The target is ribosome-binding factor A from the Parcubacteria group.

Target sequence: MQFQRILRVNELLRKELSRIVLESVELPESVFVTIAQAVSSPDLQHAKIYVTIIPEERSQQALAVLSKNIFEIQQKLNKRLVMRPIPKIEFVMI

Starting nanobody, numbered sequentially along the chain: QVQLQESGGGLVQAGGSLRLSCTVSGRIPFFSYTGWFRQAAGKGREFVAAMNENTDTKYHTDSVKGRFTISKDSAKNTMYLQMNSLKPEDTAVYYCAHMGPTPSDDSPKPYPNWGQGTQVTVSS

Predicted starting complex, target first:
Amino acid sequence: MQFQRILRVNELLRKELSRIVLESVELPESVFVTIAQAVSSPDLQHAKIYVTIIPEERSQQALAVLSKNIFEIQQKLNKRLVMRPIPKIEFVMI
Amino acid sequence: QVQLQESGGGLVQAGGSLRLSCTVSGRIPFFSYTGWFRQAAGKGREFVAAMNENTDTKYHTDSVKGRFTISKDSAKNTMYLQMNSLKPEDTAVYYCAHMGPTPSDDSPKPYPNWGQGTQVTVSS
């Protein structure tokens, strides 16, 4: 039961964060960020959000933008989700 | 398709140990999970433990924390469940399962593929 809930939470995070990043984060021109998967901790307090970034040579720049905006992204996520707790997110390169 | 092959079940006295093995073959999707469920007589299948195929993230149900440890040998594509301090209530058929990362139109199945099961019996 708990594990299946974790899987559903991971998918919800991936879908909602894809929308939030697309709508709210100003990425450098010609840089594309894709959220590949979310992996939540067993207690749902934290989640790593695995991303791919194209082109690869600009990946650190894009990660820096995501990290700079993480508080705002988290707040938007918290408003979109009705569940509690909502995992605290961290963006991680694949 | 993912194929699962289990081994390691048997009869053991309370307080003893067993190690279950699950060999995973076929096309393994990114960020999928492989793990163990169990079914005691007259009960539904319940989650025991799982790990992500691409990270070190591991999940254990509360009743087995500290006693059971899931691990993987990537070179052999084999997942293990080390079961220590076994209790009679651990008696069940244990199934290896492979689960997709998410439900979606384009993703692998979000629901488990099952092995055939291996009986674990813990005597008093």

All structures and binding effects here are computed, so however plausible, they are predictions rather than measurements.

The binder's P101, in CDR3, only grazes the target's Q37. How would you describe the impact of P101->L on binding?

Result: Negative, most likely. The variant has no reliable modelled pose, and the starting design remains the baseline. Leucine may be too bulky and greasy for this spot beside a polar glutamine.

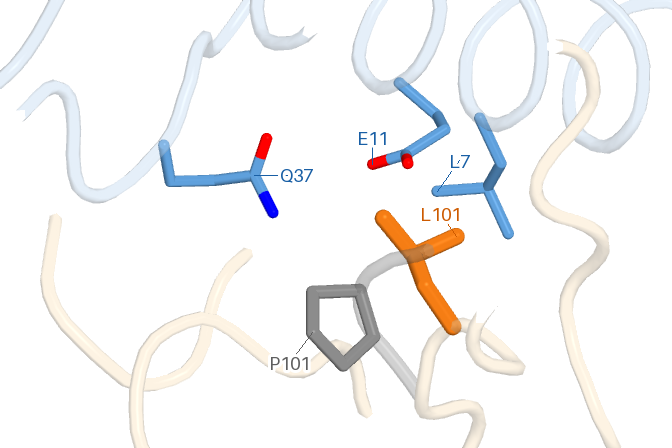
P101->L is overlaid on the baseline pose near target L7, E11 and Q37, with the old side chain gray, the new one orange and target residues blue. The close-ups each come from a single predicted structure, whose polar contacts are dashed; the text counts only contacts that most of the models share.

In the binder's CDR2, Y59 rests against target F3, I6 and P42 and hydrogen-bonds to the backbone of S40. Is Y59->S harmful or helpful to the complex?

Result: Very harmful, by prediction, with no convincing pose. Serine is probably too short to cover the nonpolar patch or reach that backbone.

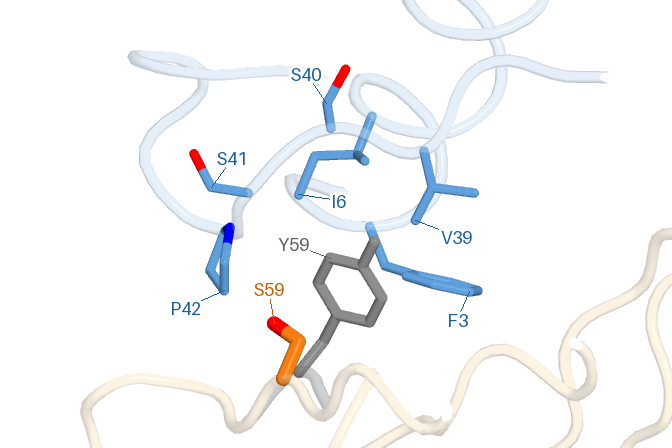
Y59->S is overlaid on the baseline pose near target F3, I6, S40 and P42.

The binder's F31, in CDR1, lies against target Q37, Y50 and I94. Evaluate F31->Y: better binder, worse binder, or equivalent?

Result: A far worse binder is predicted, and its placement is uncertain. Tyrosine adds only a hydroxyl, which suggests the site has little room for extra length or polarity.

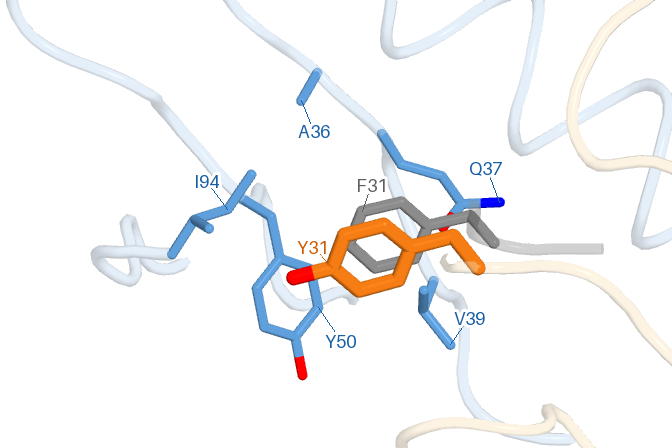
F31->Y is shown with target Q37, V39, Y50 and I94.

In CDR3, the binder's P103 sits against E11 on a target helix. Would you keep the P103->E variant or drop it?

Result: Either way; predicted binding hardly shifts, so the baseline stands. The glutamate just brushes target E11 and R14, perhaps too lightly for repulsion from one or attraction to the other to matter.

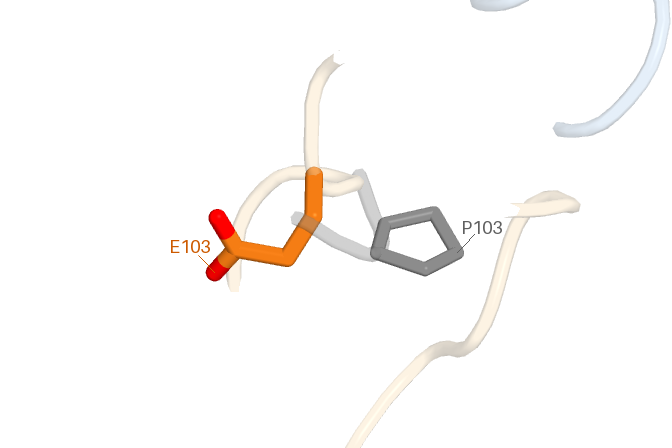
P103->E is shown with no target residue close enough to draw.

Consider Y59->R, replacing the binder tyrosine that touches target F3, I6, P42 and the S40 backbone. Is it worth making?

Result: Probably not; binding is predicted to fall steeply, and no dependable pose emerges. Arginine has reach, but a flexible, charged chain is likely a poor substitute for a flat ring on nonpolar residues.

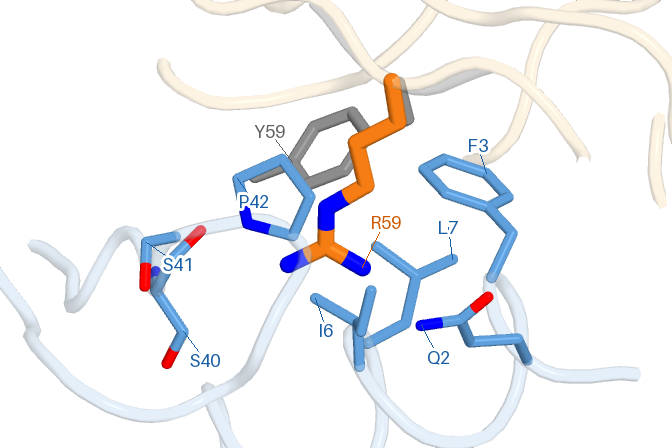
Y59->R is overlaid on the baseline pose near target F3, I6, S40 and P42.

Y59->W puts a different aromatic at that same binder position, facing target F3, I6, S40 and P42. What is its impact on binding?

Result: Strongly negative, most likely, and the complex cannot be modelled with confidence. Tryptophan is larger and lacks the hydroxyl, so the site seems to need tyrosine's particular shape and hydrogen bond.

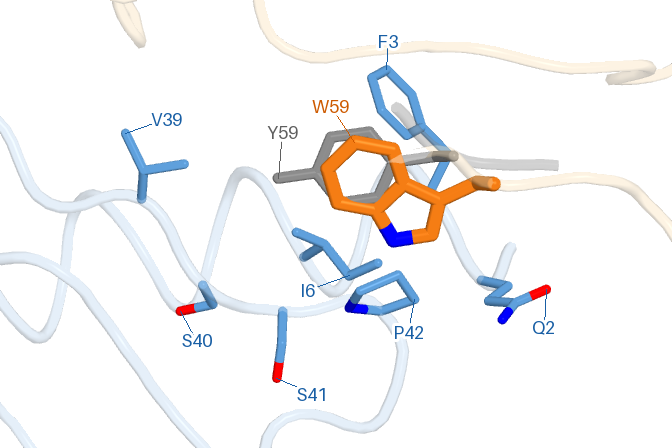
Y59->W is shown with target F3, I6, S40 and P42.

The binder's A50, in CDR2, touches the target's F3. Does A50->P harm or help the complex?

Result: It is predicted to harm it greatly, leaving no trustworthy pose. Proline adds a ring and removes a backbone NH, which could crowd target F3 or distort the binder locally.

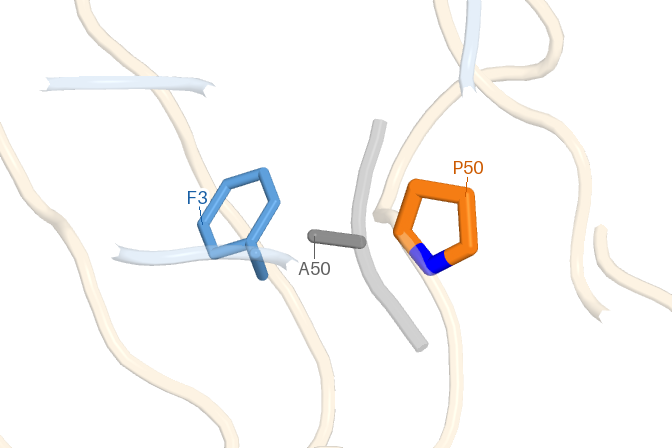
A50->P is overlaid on the baseline pose beside target F3.

Evaluate P101->Y, at the binder proline that skims target Q37: better, worse, or equivalent?

Result: A worse binder is expected, with no clear placement on the target. As with leucine, a large, mostly nonpolar side chain seems unsuited to this position.

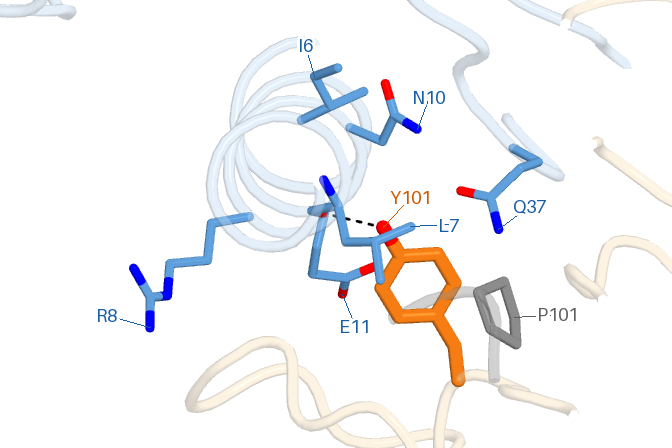
P101->Y is shown with target L7, N10, E11 and Q37.

A50->W replaces the binder's methyl group next to target F3 with a double ring. Would you keep this variant or drop it?

Result: Drop it; predicted binding suffers badly, and the pose is unresolved. Target F3 already meets the binder's Y33, F47, Y59 and M99, so tryptophan probably takes up the space F3 needs.

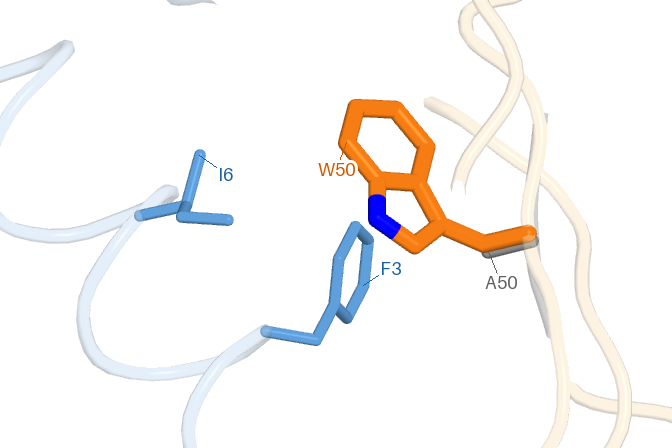
A50->W is overlaid on the baseline pose near target F3 and I6.

A50->V adds two methyl groups to the same binder alanine beside target F3. Is it worth making?

Result: Probably not; binding is predicted to fall, though less than with proline or tryptophan. Again no reliable pose is found, suggesting that even modest growth crowds this pocket.

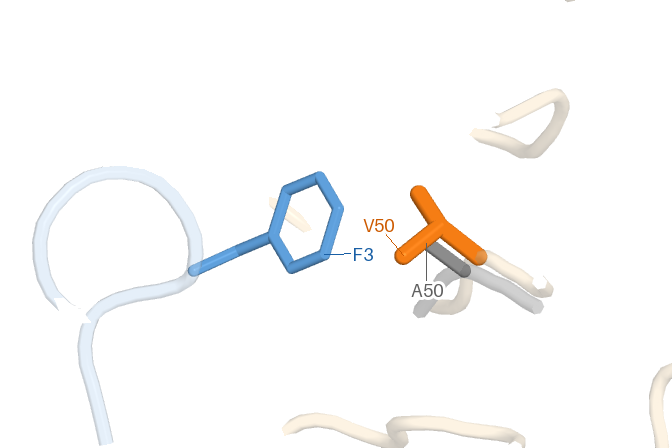
A50->V is shown beside target F3.

The binder's F31 contacts target Q37, Y50 and I94. How would you describe the impact of F31->L?

Result: Positive, most likely, and this variant becomes the baseline. L31 keeps target Q37 and Y50 and picks up V39. The binder's F30 takes over the contact with I94, while its T55 eases off target Y50. A smaller nonpolar side chain may settle better on these strands, consistent with the predicted loss for tyrosine.

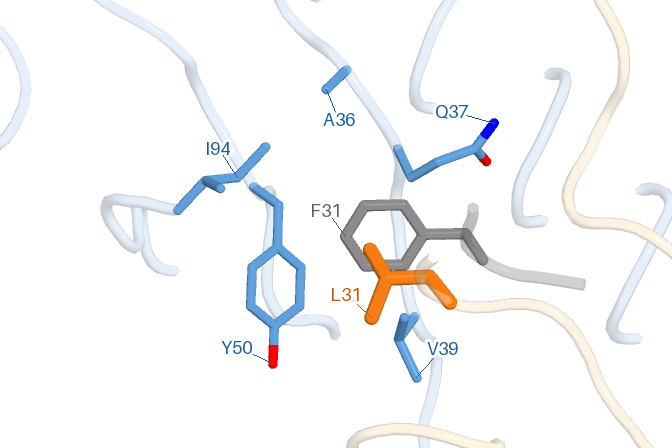
F31->L is shown with target Q37, V39, Y50 and I94.

The binder's T55, in CDR2, now makes only glancing contact with target V39 and Y50. Is T55->D harmful or helpful?

Result: Helpful, by prediction, so it joins L31 in the new baseline. D55 presses against both target residues, hydrogen-bonds to Y50 and forms a salt bridge with K48, while the binder's P101 loosens from Q37. The gain plausibly comes from giving a carboxylate both a positive charge and a hydroxyl as partners.

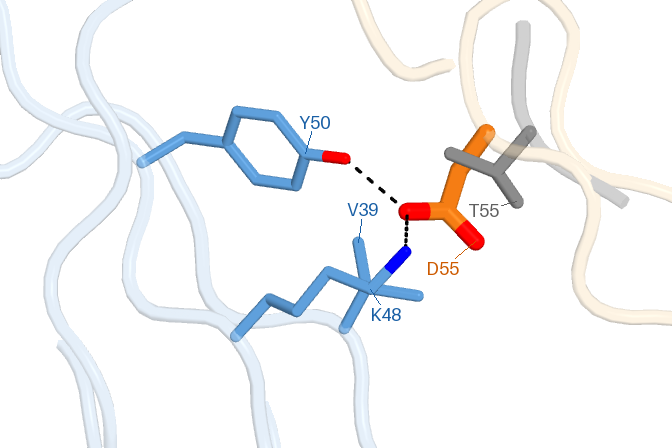
T55->D is shown with target V39, K48 and Y50.

Next door in CDR2, the binder's N54 scarcely reaches target Y50. Evaluate N54->I: better, worse, or equivalent?

Result: A worse binder is predicted, and the edit is left behind. Isoleucine makes no lasting contact with the target. The contacts do not explain the loss, though a branched side chain might disturb the loop carrying D55.

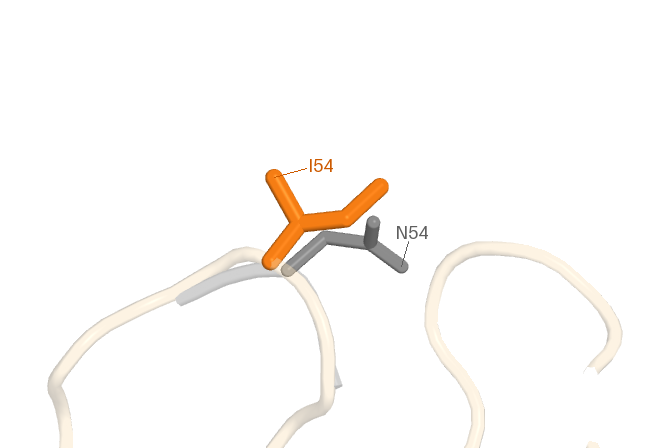
N54->I is shown with no target residue close enough to draw.

With L31 and D55 in place, the binder's Y59 still meets target F3, I6, P42 and the S40 backbone. Would you keep or drop Y59->W on this baseline?

Result: Drop it; predicted binding suffers heavily, and no credible pose appears. The gains elsewhere apparently cannot make up for losing tyrosine's fit.

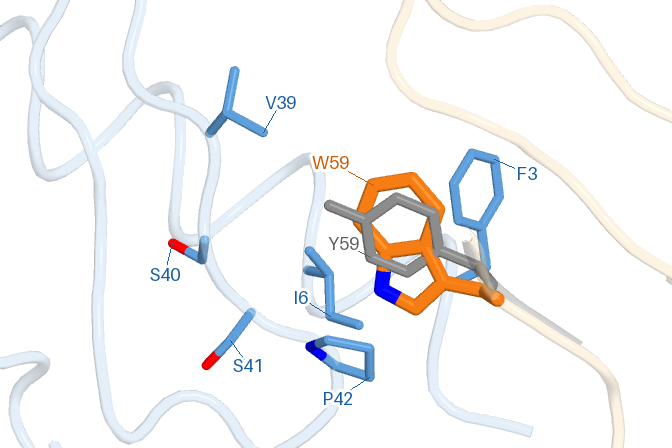
Y59->W is overlaid on the baseline pose near target F3, I6, S40 and P42.

In CDR1, the binder's Y33 leans on target F3 and L7 and hydrogen-bonds to N10. Is Y33->H worth making?

Result: Probably not; a large fall in binding is predicted. Histidine still touches F3 and L7, but the bond to N10 is gone and the binder shifts on the target. The shorter side chain likely cannot reach a partner that helps hold the orientation.

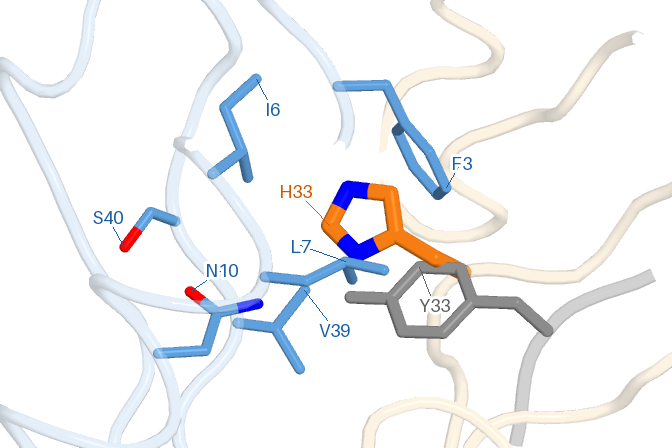
Y33->H is shown with target F3, L7 and N10.

The binder's P101 lies in faint contact with target Q37. What is the impact of P101->N on binding?

Result: Negligible, most likely, so the baseline keeps proline. Asparagine sits more closely against Q37 without a predicted gain. A small polar residue seems tolerated where bulkier ones were not, although those were tried on the earlier baseline.

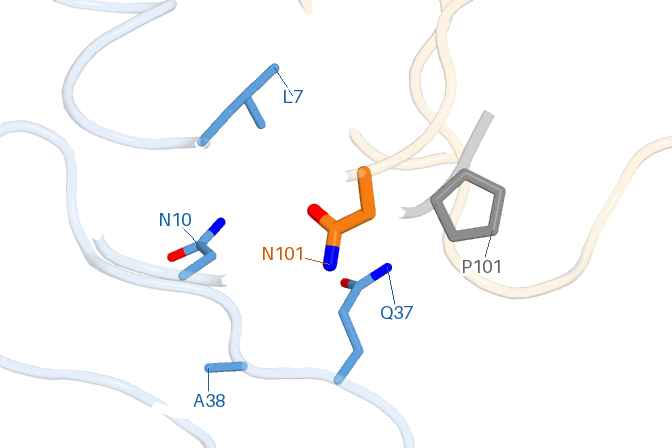
P101->N is shown with target L7, N10 and Q37.

The binder's N52, in CDR2, lightly touches target V39. Is N52->P harmful or helpful?

Result: Neither; it is predicted to be roughly neutral and is not carried forward. Proline touches V39 just as lightly, and the binder's T57 gains a contact there. This side chain probably contributes little to the interface.

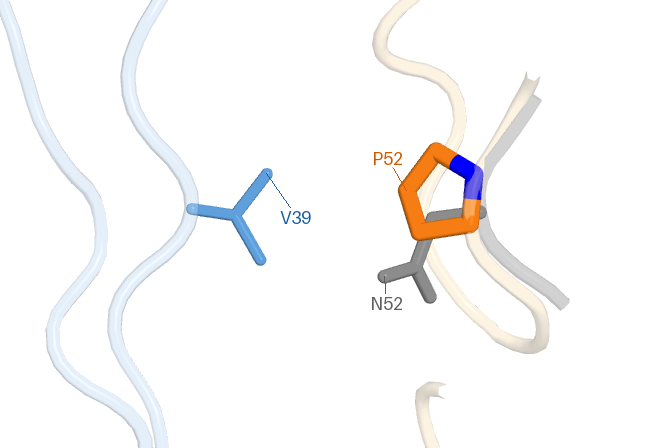
N52->P is shown beside target V39.

The best design overall carries F31->L and T55->D. It is predicted to bind far better than the start, with moderate confidence in the modelled interface.

Final sequence: QVQLQESGGGLVQAGGSLRLSCTVSGRIPFLSYTGWFRQAAGKGREFVAAMNENDDTKYHTDSVKGRFTISKDSAKNTMYLQMNSLKPEDTAVYYCAHMGPTPSDDSPKPYPNWGQGTQVTVSS

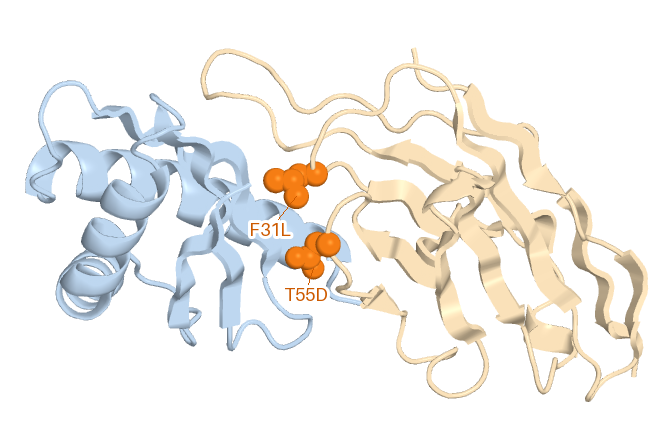
The final complex has the target in pale blue, the binder in pale orange and the changed side chains as orange spheres.

Against this target, the predictions favor a close-fitting pocket for its F3, lined by the binder's Y33, F47, A50 and Y59. Both tyrosines pair ring contact with a hydrogen bond, Y33 to target N10 and Y59 to the target's S40 backbone, and every replacement tried brings a large predicted loss. Binder position 50 does best as a small alanine.

On the target's strands, the predictions favor a compact nonpolar leucine at binder position 31, against Q37 and Y50, with the binder's F30 covering I94. They also favor aspartate at 55 to pair with target K48 and Y50. In CDR3, M99 meets target L7, T102 meets E11, and D105 forms a salt bridge with K15 while lying near the like-charged E11, though none of these three is tested by an edit.

Binder positions 52, 101 and 103 each accept a substitution with no predicted benefit. The predictions argue against replacing Y33 or Y59, enlarging A50, or placing tyrosine at 31, isoleucine at 54 or a bulky residue at 101.